Substitutions in a minibinder against the transcriptional repressor NrdR

The target was the bacterial transcriptional repressor NrdR.

Target sequence: MRCPSCGHPESKVVDSRPSEEYNSIRRRRECLKCGTRFTTYERLGDSPLIVIKADGTSQVFSREKLYRGISIACAKRPNIPNEKKTEIIDSIEAQLRNTGKNEIRSKELGDMVLERLRGLDDVAYIRFASVYKDFQSIEEFEDALKGLE

Starting binder sequence: SLIEEIEKEIKKIPDPDSKKSTLKFLKLLQQVDSKSDFDFFMNLIVHSMKKNGVNPKKVIKLLEELRKDVP

All structures described here were computed, and the effects on binding are predictions that have not been checked by experiment.

Trial 1. The substitution T22V was predicted to bind worse than the starting design, which remained the incumbent. Thr22, in the binder's second helix, had no persistent contact with the target, and the valine variant could not be placed reliably on NrdR. The exchange replaced a hydroxyl with a methyl group, but the contacts did not explain why that mattered.

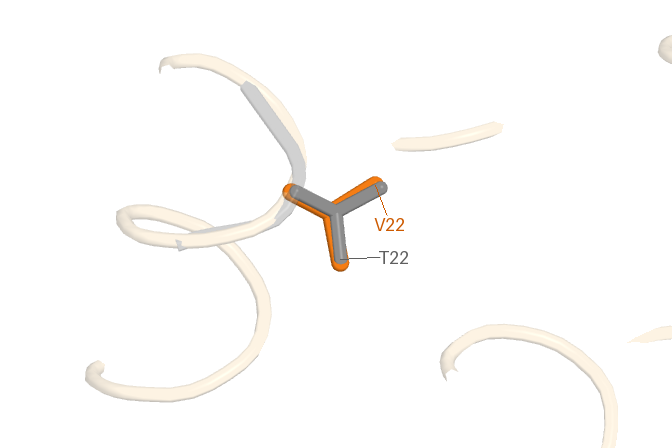
T22V, with the old side chain in gray and the new in orange; target residues are blue in close-ups, though none is near enough to appear here. The close-ups each come from a single predicted structure, whose polar contacts are dashed; the text goes by what most predictions agree on, which may be fewer bonds.

Trial 2. F25V gave a poorer predicted binder. Phe25, also in the second helix, had rested against the target's Ile138, Phe141 and Leu145, whereas the variant had no well-defined binding arrangement. Valine kept the hydrophobic character but was probably too short to span this nonpolar patch.

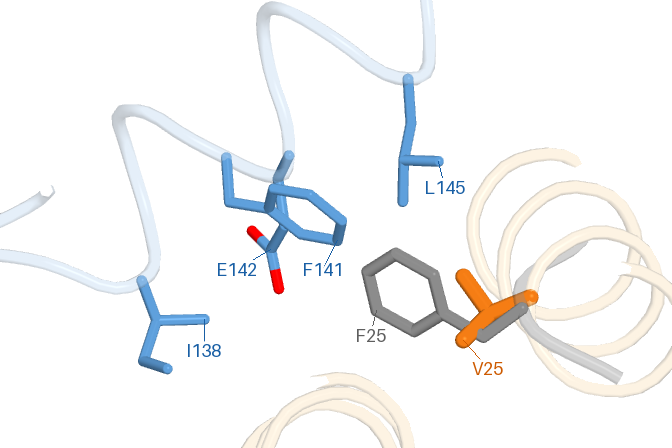
F25V beside target residues Ile138, Phe141, Glu142 and Leu145.

Trial 3. With L28Y the design was less likely to bind, by the model. Leu28, further along the second helix, had lain against Asp122 and Val123 of the target. Tyrosine left the binder's placement uncertain, perhaps because its long, rigid ring did not fit the space that leucine had occupied.

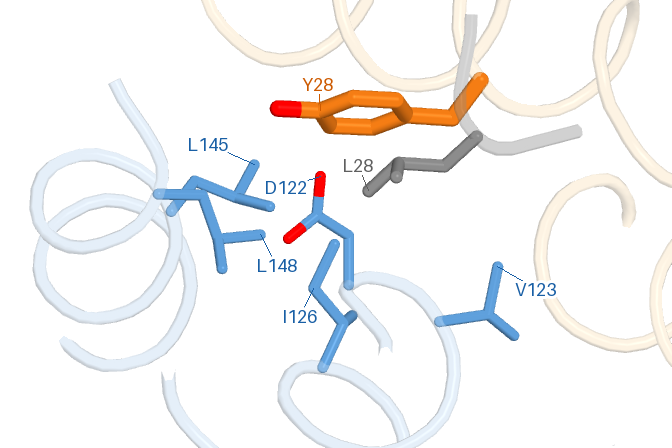
L28Y with target residues Asp122, Val123, Ile126, Leu145 and Leu148.

Trial 4. K24R was predicted to be tolerated, with no clear gain, and the incumbent kept its lysine. From the second helix, Lys24 formed a salt bridge with the target's Asp122 and touched its Leu145. Arginine did the same, consistent with both side chains carrying a positive charge at the end of a long, flexible stem.

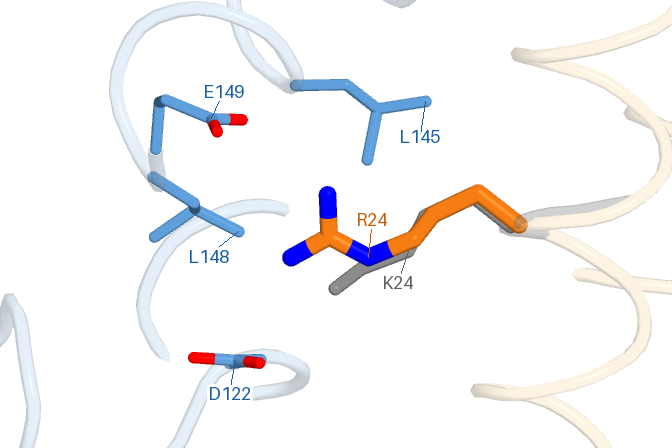
K24R near target residues Asp122, Leu145, Leu148 and Glu149.

Trial 5. F25S was predicted to destabilize the complex. Once the ring that had covered the target's Ile138, Phe141 and Leu145 was gone, no dependable bound structure emerged. Small, polar serine presumably shared valine's inability to fill the site and offered even less nonpolar surface.

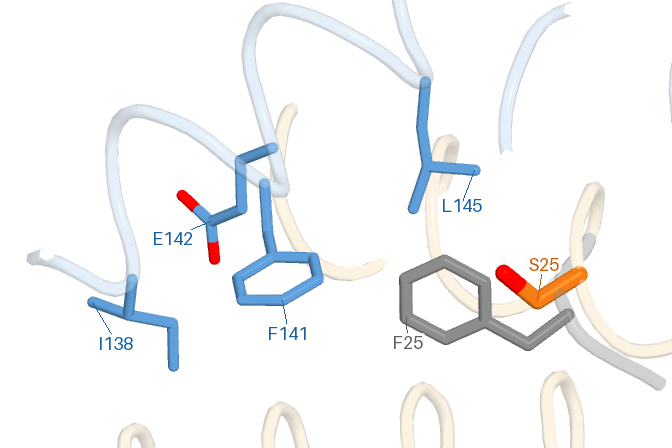
F25S facing target residues Ile138, Phe141, Glu142 and Leu145.

Trial 6. The D37H variant was predicted to bind worse. Asp37, in the binder's third helix, had lain against the target's Arg127 and formed a salt bridge with it. Histidine, mostly uncharged at neutral pH, could not supply the same charge pairing, which may be why the variant found no settled position.

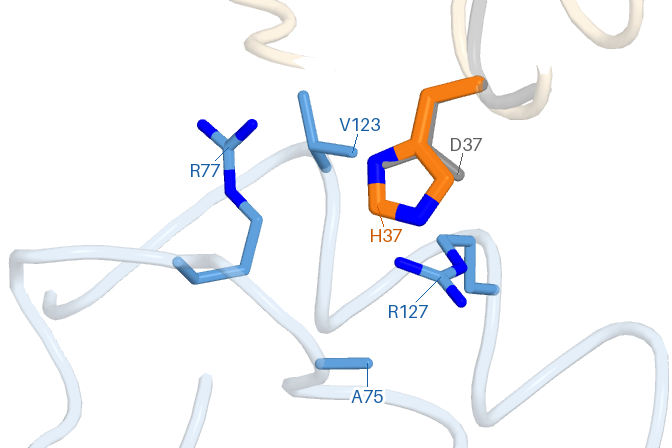
D37H superimposed on the incumbent's pose, with target residues Ala75, Arg77, Val123 and Arg127.

Trial 7. H47M produced a far better predicted binder, which became the incumbent. At this third-helix position, both histidine and methionine contacted the target's Ile138. A flexible, nonpolar methionine plausibly fitted the branched isoleucine better than a polar ring had. Elsewhere, binder Asp33 gained contact with target Pro78 and binder Phe40 with target Arg127, while binder Lys24 lost its salt bridge to target Asp122. The benefit may therefore have included a small adjustment across the interface.

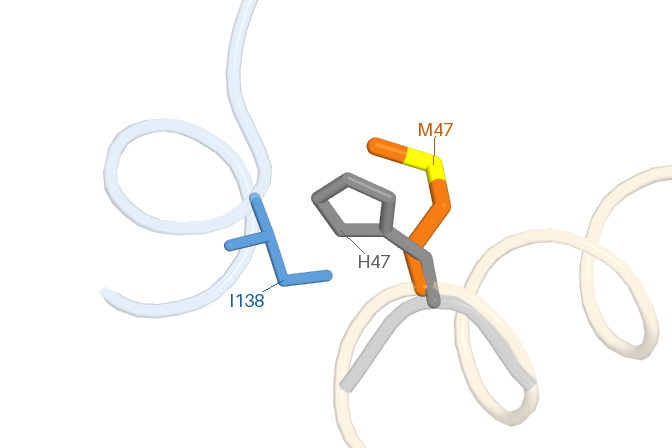
H47M next to target residue Ile138.

Trial 8. D37Y, made with Met47 in place, was predicted to be severely damaging. Aspartate had still been paired with the target's Arg127, and the tyrosine variant yielded no trustworthy complex. Like histidine, tyrosine removed the negative charge and added a ring, so lost attraction, crowding or both could have been responsible.

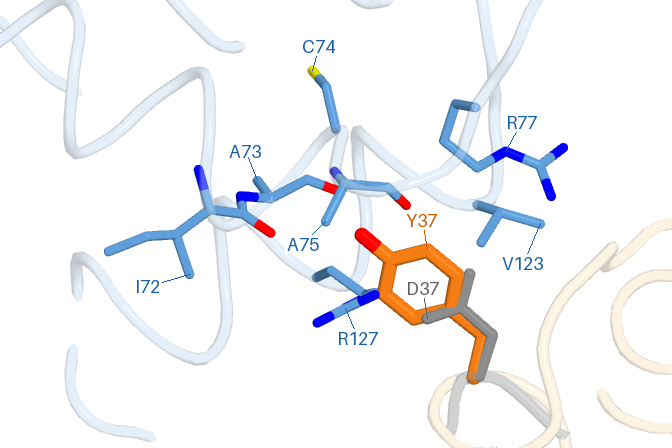
D37Y overlaid on the incumbent's pose, with target residues including Ala75, Arg77, Val123 and Arg127.

Trial 9. F25V, repeated on the Met47 incumbent, left the design much less likely to bind, by the model. Here the binder's Phe25 had touched target Glu142 as well as Ile138, Phe141 and Leu145. Valine again left the binding mode unresolved, suggesting that the gain at position 47 could not make up for the missing ring.

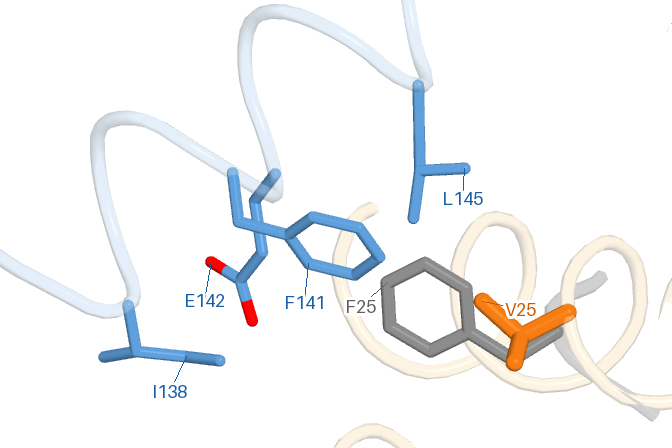
F25V in the Met47 design, with target residues Ile138, Phe141, Glu142 and Leu145.

Trial 10. S21R was predicted to destabilize the complex greatly. Ser21, in the second helix, had sat against the target's Glu142. Although arginine might seem a natural partner for glutamate, the variant could not be positioned with any certainty. The site may have lacked room for so long a side chain, whatever its charge.

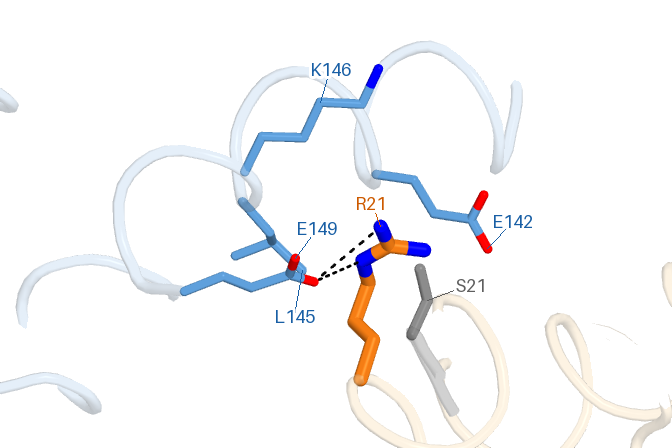
S21R near target residues Glu142, Leu145, Lys146 and Glu149.

Trial 11. F40L made a much poorer predicted binder. From the third helix, Phe40 had pressed against the target's Ile126, Arg127 and Phe141, while leucine only grazed Ile126, Arg127 and Ser130. Binder Asp33 also lost its salt bridge to target Arg77 and its contact with Pro78. A restored bridge from binder Lys24 to target Asp122 and a new contact from binder Met47 to target Ser137 did not compensate. The reach and broad face of the aromatic ring seemed necessary for close packing here.

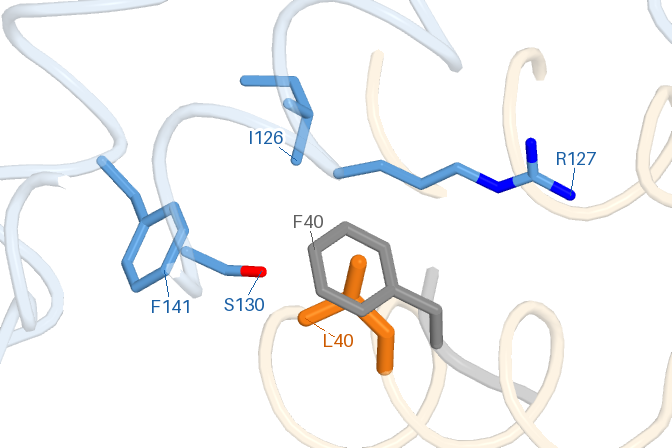
F40L among target residues Ile126, Arg127, Ser130 and Phe141.

Trial 12. V32A was predicted to be advantageous and joined H47M in a new incumbent. Val32, in the loop between the binder's second and third helices, had contacted target Val123, whereas alanine merely brushed target Arg77. Nearby, binder Ser36 gained a hydrogen bond to target Arg127, and binder Asp37 shifted its packing from Arg127 to Val123 while keeping its salt bridge. Binder Phe40 lost contact with target Ile126. The gain was probably indirect, with the smaller side chain letting the start of the third helix settle differently.

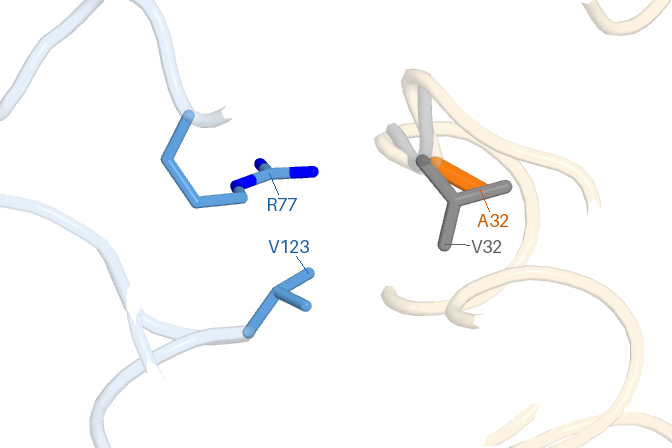
V32A with target residues Arg77 and Val123.

Trial 13. With L44Y the design was predicted to bind far worse than the new incumbent. Leu44, in the third helix, had nestled against the target's Ile138 and Phe141, and tyrosine gave no convincing bound arrangement. Its larger ring and polar hydroxyl were probably hard to accommodate on a hydrophobic patch already shared with the binder's Phe25.

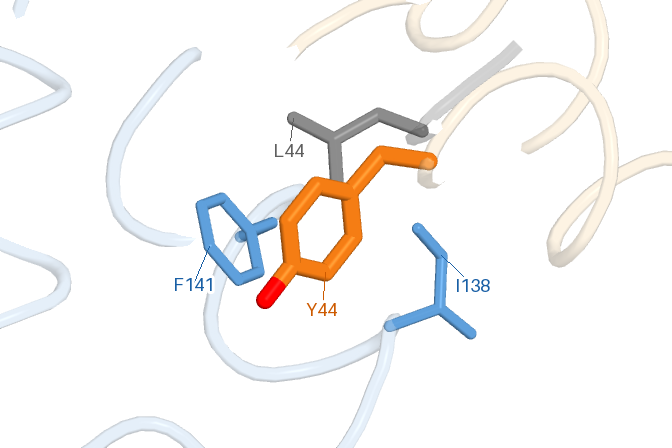
L44Y beside target residues Ile138 and Phe141.

Trial 14. F25N was predicted to be highly damaging. The phenylalanine had spanned target Ile138, Phe141, Glu142 and Leu145, and with asparagine the binder had no clear docking position. Valine, serine and asparagine differed in polarity, yet all fared poorly, pointing to the loss of a large nonpolar surface as the common cause.

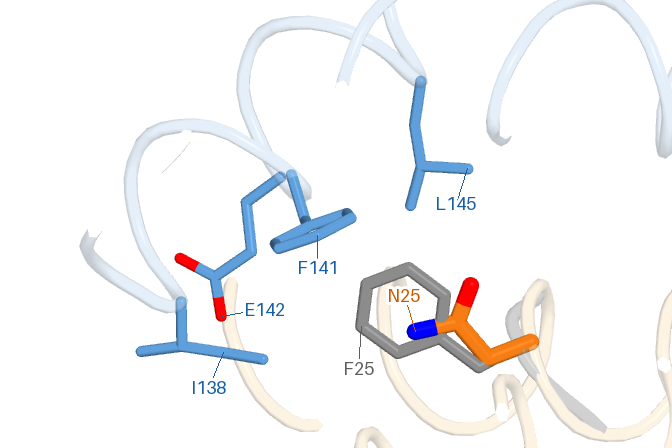
F25N laid over the incumbent's pose, with target residues Ile138, Phe141, Glu142 and Leu145.

Trial 15. L44V left the design about as likely to bind, by the model, and was not carried forward. Valine kept leucine's contact with target Phe141 but no longer reached Ile138. The binder's Phe25 also lost contact with Ile138, while its Phe40 picked up target Ile126 and Ser130 and its Met47 picked up target Ser137. Set beside L44Y, this suggested that the interface could adjust around a smaller aliphatic residue more readily than around a bulky aromatic one.

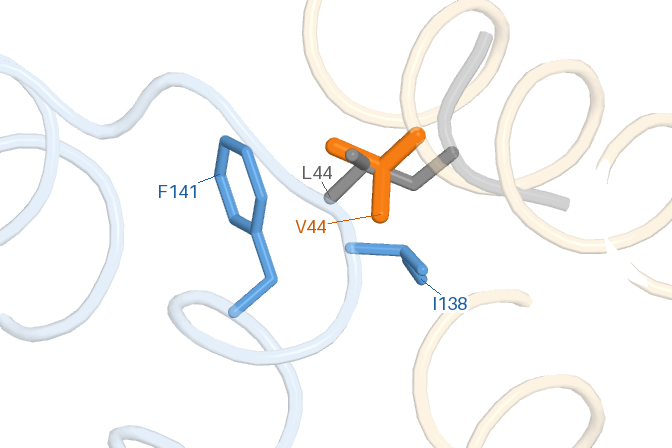
L44V facing target residues Ile138 and Phe141.

Trial 16. A far poorer predicted binder resulted from L28K. Leucine had packed against the target's Asp122 and Val123, and the lysine variant had no reliable orientation despite the possibility of pairing with that aspartate. The cost of burying a charge beside Val123 may have outweighed any attraction.

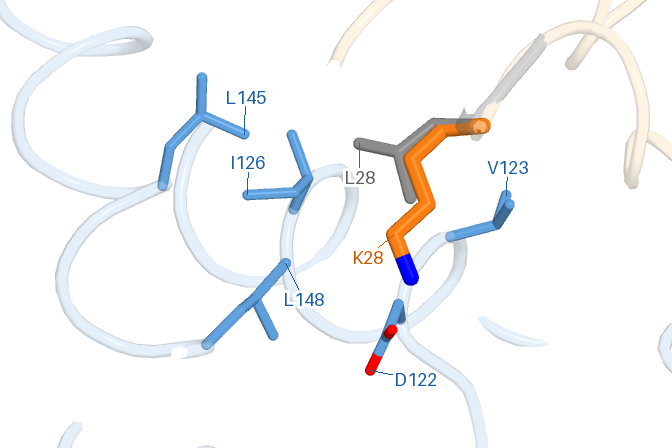
L28K superimposed on the incumbent's pose, with target residues Asp122, Val123, Ile126, Leu145 and Leu148.

Trial 17. L28E was predicted to destabilize the complex severely. It put a negative charge where leucine had met target Asp122 and Val123, and the modeled complex became ill-defined. Repulsion by Asp122 may have contributed, but the results with lysine and tyrosine implied a broader preference for a nonpolar side chain of moderate size.

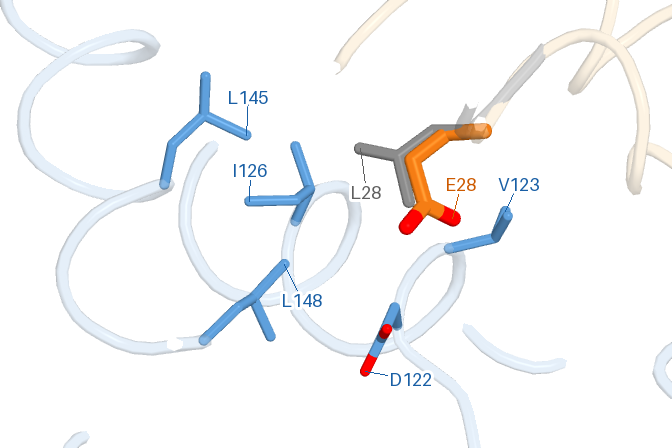
L28E overlaid on the incumbent's pose, with target residues Asp122, Val123, Ile126, Leu145 and Leu148.

The best design of the series was the incumbent from trial 12, carrying H47M and V32A. It was predicted to bind far better than the starting design, and its interface was modeled with confidence.

Final binder sequence: SLIEEIEKEIKKIPDPDSKKSTLKFLKLLQQADSKSDFDFFMNLIVMSMKKNGVNPKKVIKLLEELRKDVP

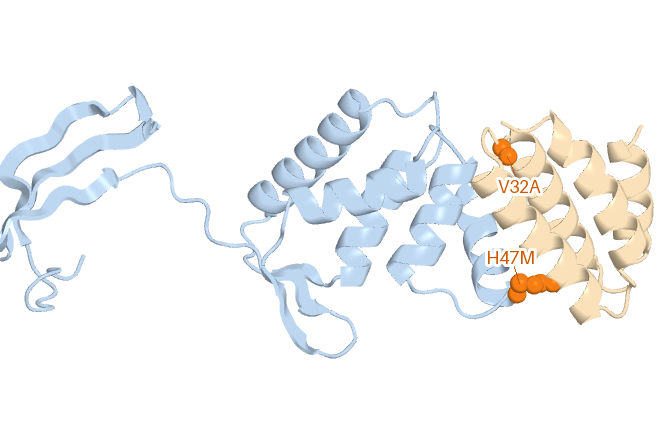
The final complex, with the target in pale blue, the binder in pale orange and the side chains of Ala32 and Met47 as orange spheres.

Overall, the predictions favored a binder that covered the target's helical surface at Val123, Ile126, Ile138, Phe141 and Leu145 with well-fitted hydrophobic side chains. On the binder, this meant phenylalanine at positions 25 and 40, leucine at 28, leucine or valine at 44, and methionine at 47. The binder's Phe41 also lay against this surface but was never varied.

Around that core, the predictions favored small binder residues, serine at 21 and alanine at 32, and an aspartate at 37, which in the final model formed salt bridges with target Arg77 and Arg127. Lysine and arginine served about equally at binder position 24. Other polar links were modeled but not probed by substitution: binder Gln31 and Asp33 to target Arg77, binder Ser36 to target Arg127, and binder Lys51 to target Glu139. The binder changes that the predictions disfavored were shrinking Phe25 or Phe40, placing a charge at 28, introducing tyrosine at 28 or 44, exchanging Asp37 for a ring, and putting arginine at 21 or valine at 22.